Student: The target is a predicted bacterial nucleic acid-binding protein with a PIN domain: MSGNPGRCFLDTNIWLYAFITGQDPRKTREAKHLLATAREIVLSTQVINEMCVNLLRKAIFTEREIRELIEDLYDAYLVVELDRAIHLKASELRERAQFSFWDSTIVANALLSGAPILYSEDMQDGYVVEGKTTIVNPFK

The starting nanobody is: QLQLVESGGGLVQAGGSLRLSCTASGSTYLMGWFRQGPGKEREFVAVIDVETGDTYYVDSVKGRFTISRDNAKNTLYLQMNSLKSEDTAVYYCAATTPSRRVKRYWGKGTRVTVSS

Predicted starting complex, target first:
């Protein structure tokens, strides 16, 4: 691990497996383990938005519970924003690699946050972004 | 506002055993133990998923510590066997709730001292 060795960025599905139990017990277990043991967790405002959409759509959370979740995430973790530098980096990443539009912004946020690991189910497991951030599927 | 009350800390000789308890004032989602040794950062020790009973441990305590929960008493336990001087720390009970799954509530801690 390089940079901040305890830092990892968690993509949206990791959070959803932890909160939405019963769909895939093994993945829920792995997601909860990661949340319980990781030293420093990073997520982006995009991940927060995607979590909120899913939790509301599945009627798991009320809007009051969503506001509480948002406050708790900001208090507990490093939340990074989607700003100009992220947009430009994401474009460069899409030019060089086969990232979807929204995946590239997640990857850019993870990379520029200095996280050596991006945990994601839906991206290429083992891919090393600019020699700095490794994409890891924690469910393999 | 979830309240967590630890007990069971004390002085014990290396190789000995100790059982920590933590009683929660309300419903919990994940419950676990962290510890902070002299001059060290707080570290994860063990966690139990209240709904499923699944447990997870830091490698240094596997095989020596057992986390468990008595649902009827809303009480979390940590059975610590084969204690080593390196286990000396303040042990904190920690929990999340079903409605606040990210927010960690902390107990005040209970001190464990392992003498050689």

How does it sit?

Tutor: Every structure and outcome here is computed, with nothing measured. Numbering is sequential along each chain. In CDR1, Tyr29 hydrogen-bonds to the backbone of target Ala18. Around CDR2, Asp49 and Asp54 form salt bridges with target Lys32 and Arg29, while Tyr56 lies against target Arg29 and His33. In CDR3, Arg100 pairs with target Asp72, and Val102 nestles among target Phe19, Asp72, Leu73 and Tyr77.

Student: What does L30F+S99K+R101P do?

Tutor: It ranks better and becomes the baseline. Leu30 only grazes target Lys32, whereas Phe30 rests against Lys32 and Ala36. Ser99 hardly reaches the target, but Lys99 hydrogen-bonds to its Ile60 backbone, lies along Phe61 and pairs with Glu65. Pro101 keeps contact with target Phe19, without arginine's hydrogen bond. This mutant alone cannot apportion the credit.

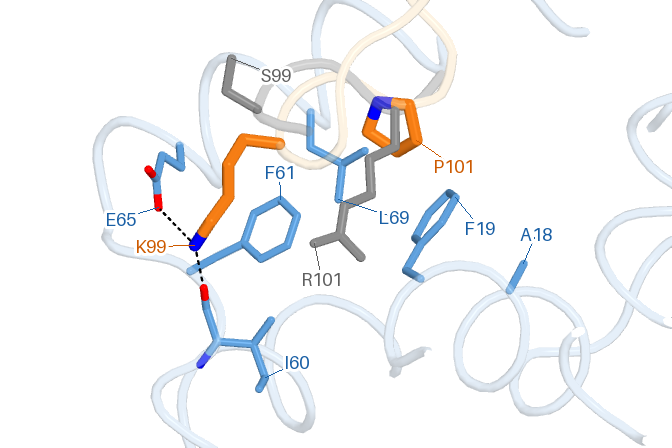
S99K and R101P near target Phe19, Ile60, Phe61 and Glu65, with old side chains gray, new ones orange and target residues blue. The close-ups each come from a single predicted structure, whose polar contacts are dashed; only those that persist from model to model count as bonds in the text.

Student: And K103H+R104Y, further along CDR3?

Tutor: The modelled interface improves, and both changes stay. His103 leans on target Asp72 as lysine does, and neither residue at 104 holds a steady contact. Binder Val102 loses target Leu73, so the contacts don't explain the gain.

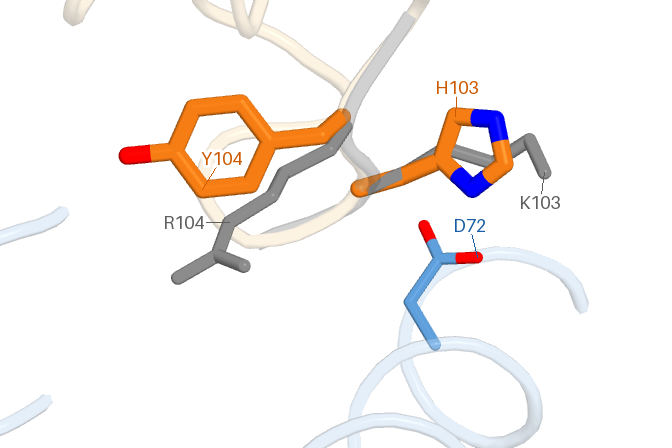
K103H and R104Y with target Asp72.

Student: What about K99S+P101R+H103K?

Tutor: That ranks far worse, so the baseline stands. Ser99 gives up all of lysine's contacts, Arg101 only brushes target Phe19, and position 103 still meets target Asp72. Losing Lys99 plausibly matters, as may losing proline's stiffening of the loop.

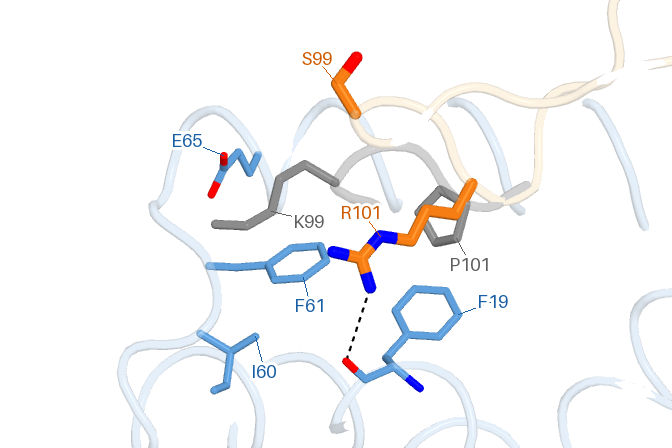
K99S and P101R beside target Phe19, Ile60, Phe61 and Glu65.

Student: How does F30L+D54N fare?

Tutor: The modelled interface deteriorates sharply. Baseline Phe30 covers target Lys32, Leu35 and Ala36, while leucine scarcely reaches Ala36. Neutral Asn54 still touches target Arg29 but cannot form the salt bridge. Either loss could be responsible.

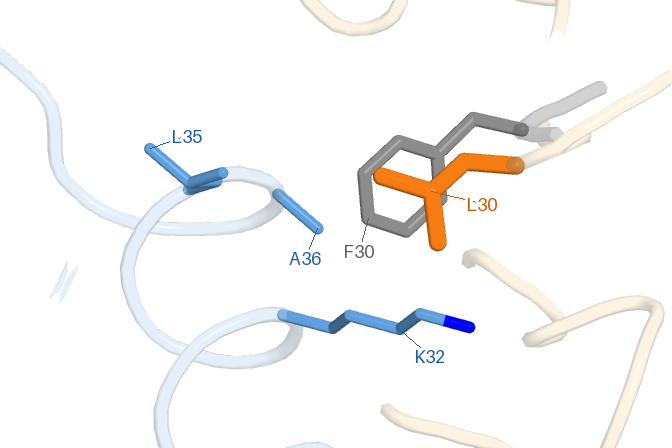
F30L against target Lys32, Leu35 and Ala36.

Student: What happens with Y29W+H103N?

Tutor: It ranks worse. Trp29 spreads over target Ala18, Phe19, Lys32 and Leu35, but tyrosine's hydrogen bond to Ala18 is gone. Asn103 stays against target Asp72, and binder Lys99 slips off target Phe61. Broader packing may not repay the lost bond, though neither change is isolated.

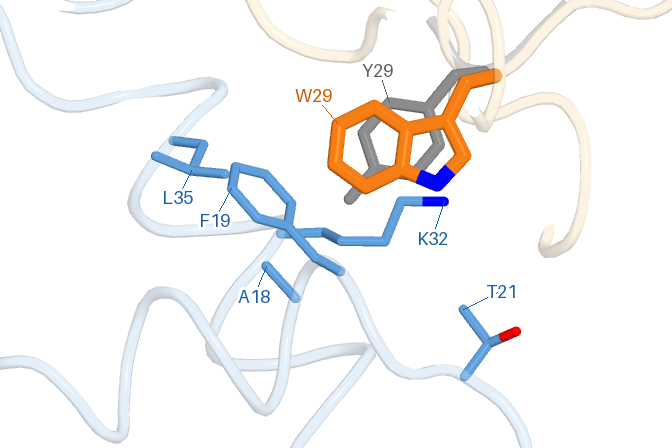
Y29W among target Ala18, Phe19, Lys32 and Leu35.

Student: And F30I alone?

Tutor: This mutant ranks far below the baseline. Isoleucine keeps none of phenylalanine's contacts with target Lys32, Leu35 and Ala36. Being hydrophobic seems insufficient: this helix apparently suits the reach and flat face of a ring.

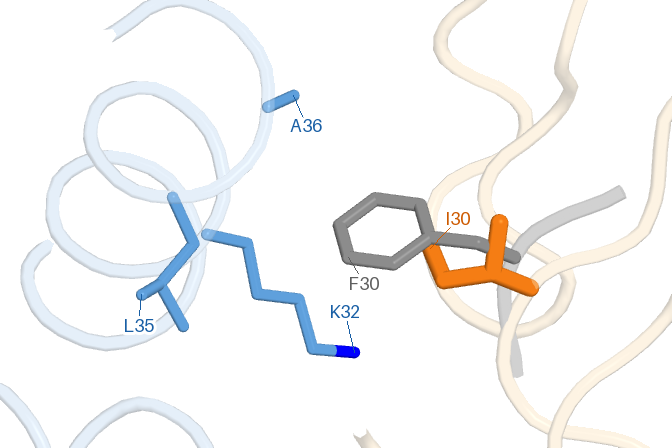
F30I beside target Lys32, Leu35 and Ala36.

Student: What does Y56E do at the edge of CDR2?

Tutor: The modelled interface deteriorates. Baseline Tyr56 hydrogen-bonds to target His33 and lies across His33, Ala36 and Thr37. Glutamate keeps only Thr37, probably because a flexible, charged chain covers this surface poorly.

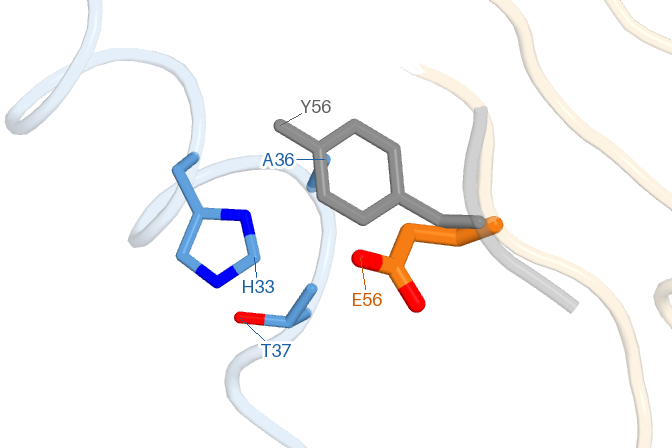
Y56E with target His33, Ala36 and Thr37.

Student: How about E51H+R100Y?

Tutor: It ranks far worse. In the baseline, Glu51 pairs with target Lys32 and Arg100 with target Asp72. The mutant cannot be placed reliably on the target, so its contacts are unknown. Removing two complementary charges is a plausible cause.

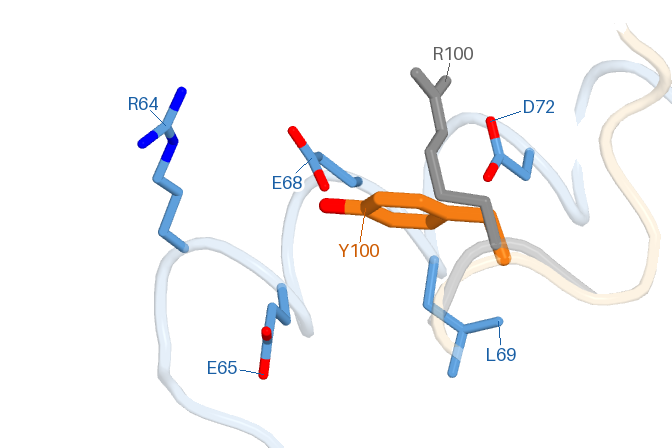
R100Y, laid onto the baseline's pose, near target Glu68, Leu69 and Asp72.

Student: What comes of K99A?

Tutor: A worse ranking. Alanine merely skims target Phe61 and Glu65, losing the salt bridge and the hydrogen bond to target Ile60. This isolates position 99 and suggests that lysine's long chain and charged tip suit that patch.

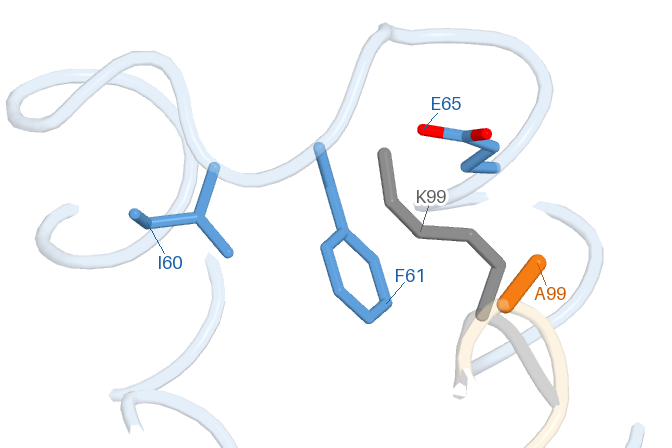
K99A near target Ile60, Phe61 and Glu65.

Student: And Y56Q+R100K?

Tutor: The modelled interface deteriorates greatly. Gln56 retains the hydrogen bond to target His33 and touches Thr37, but loses the ring's packing against His33 and Ala36. Lys100 still pairs with target Asp72, and binder Pro101 and Val102 gain target Leu69 and Leu73. Keeping the polar links seems insufficient, with the ring, arginine's geometry or both possibly mattering.

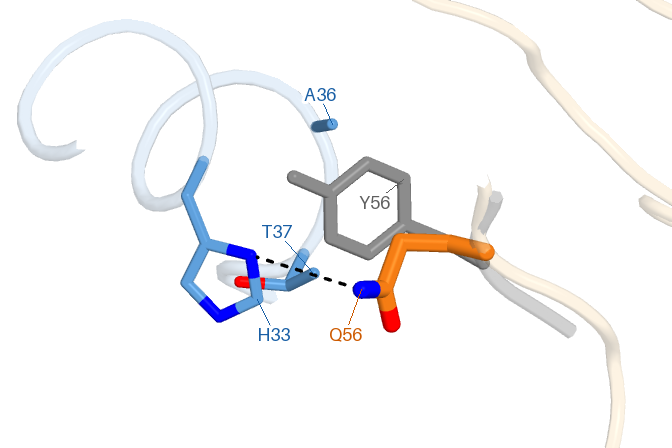
Y56Q beside target His33, Ala36 and Thr37.

Student: What does Y29D give?

Tutor: A far worse ranking. Asp29 gains a salt bridge with target Lys32 but loses tyrosine's packing there and its bond to target Ala18. Binder Asp49 and Lys99 also lose some packing. Target Lys32 already has two acidic partners, so a third may add little.

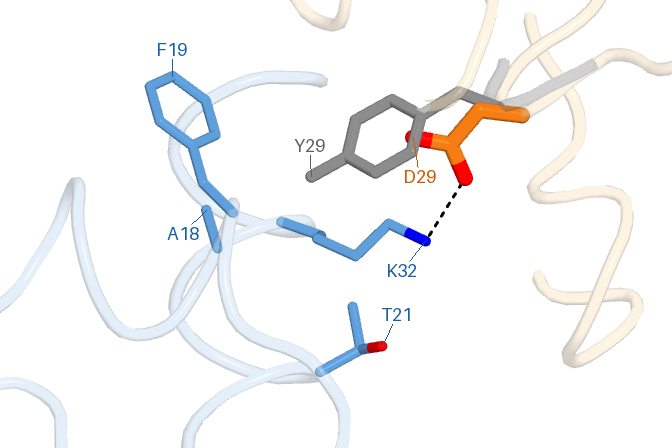
Y29D near target Ala18, Phe19, Thr21 and Lys32.

Student: And Y56W?

Tutor: It ranks worse. Tryptophan covers target His33, Ala36 and Thr37 and adds Lys32, but loses the His33 hydrogen bond, while binder Lys99 leaves target Phe61. Of the residues tried at 56, only tyrosine supplies both ring and bond, which may explain its advantage.

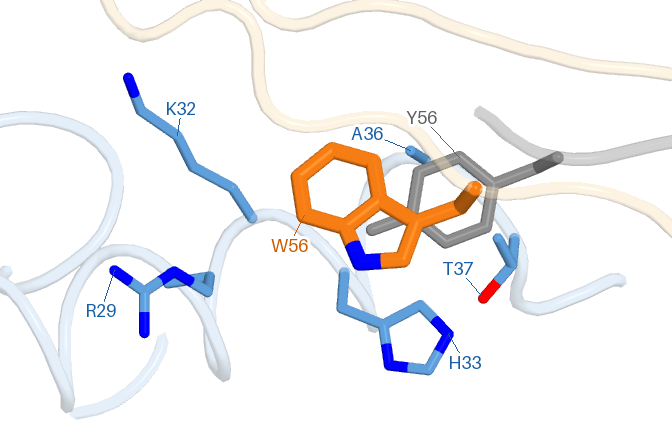
Y56W among target Lys32, His33, Ala36 and Thr37.

Student: How does T52N in CDR2 fare?

Tutor: The modelled interface improves, making this the baseline. Threonine and asparagine both rest against target Arg29, so the contacts offer no clear reason.

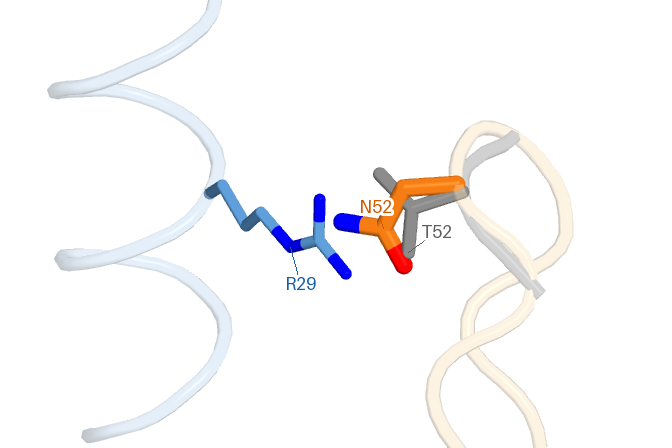
T52N beside target Arg29.

Student: What about E51D+R100H+P101F?

Tutor: That mutant ranks far worse. Asp51 keeps the salt bridge to target Lys32. His100 trades the salt bridge with target Asp72 for hydrogen bonds to Glu68 and Asp72, and Phe101 reaches beyond target Phe19 to Trp15 and Leu35. Binder Asn52, Tyr56 and Lys99 each lose a contact. Lost charge or added bulk might unsettle the fit, but the causes cannot be separated.

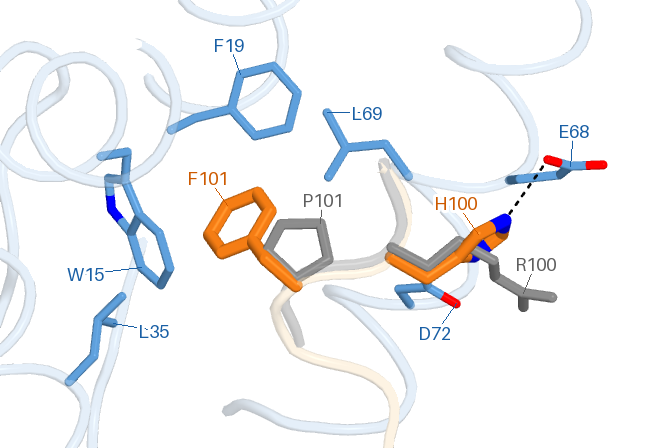
P101F and R100H near target Trp15, Phe19, Leu35, Glu68 and Asp72.

Student: And Y29D+Y104W?

Tutor: The modelled interface deteriorates severely. Trp104 reaches target Ala36, where tyrosine has no lasting contact. Asp29 again exchanges tyrosine's contacts for a salt bridge with target Lys32, and binder Asp49 and Glu51 lose theirs, suggesting competition among the acids. Y29D is costly alone, so tryptophan's effect is unclear.

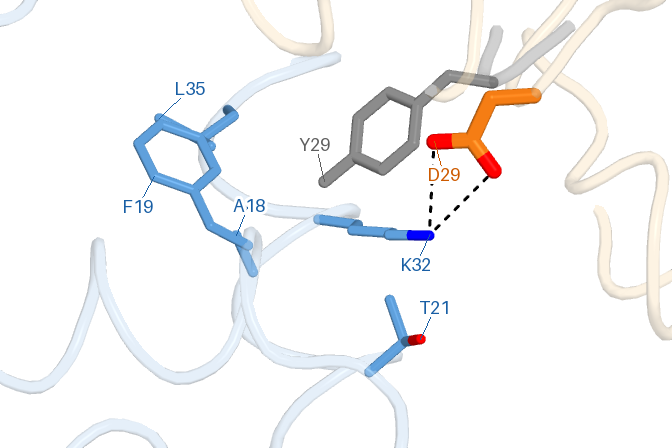
Y29D with target Ala18, Phe19, Lys32 and Leu35.

Student: Which design ranks best overall?

Tutor: The one carrying L30F+T52N+S99K+R101P+K103H+R104Y, which ranks far better than the start and has a confidently predicted interface: QLQLVESGGGLVQAGGSLRLSCTASGSTYFMGWFRQGPGKEREFVAVIDVENGDTYYVDSVKGRFTISRDNAKNTLYLQMNSLKSEDTAVYYCAATTPKRPVHYYWGKGTRVTVSS

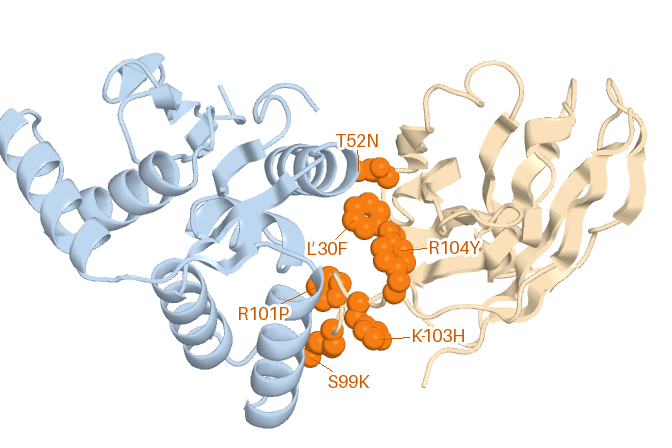
The final complex, with the target pale blue, the binder pale orange and side chains that differ from the start as orange spheres.

Student: So what does this target want from a binder?

Tutor: The predictions favor three particular aromatics on the binder: Tyr29 bonding to target Ala18, Phe30 covering target Lys32, Leu35 and Ala36, and Tyr56 both bonding to and lying against target His33.

They also favor matched charges: acids at binder 49 and 51 for target Lys32 and at 54 for target Arg29, with Lys99 and Arg100 facing target Glu65 and Asp72. Of these, only Lys99 is tested alone. Binder Pro101 and Val102 give compact nonpolar cover to target Phe19, and asparagine is preferred over threonine at binder 52.

The predictions disfavor replacing those three rings with smaller side chains, shortening Lys99, crowding another acid onto target Lys32, and trading a tyrosine's hydrogen bond for tryptophan's bulk.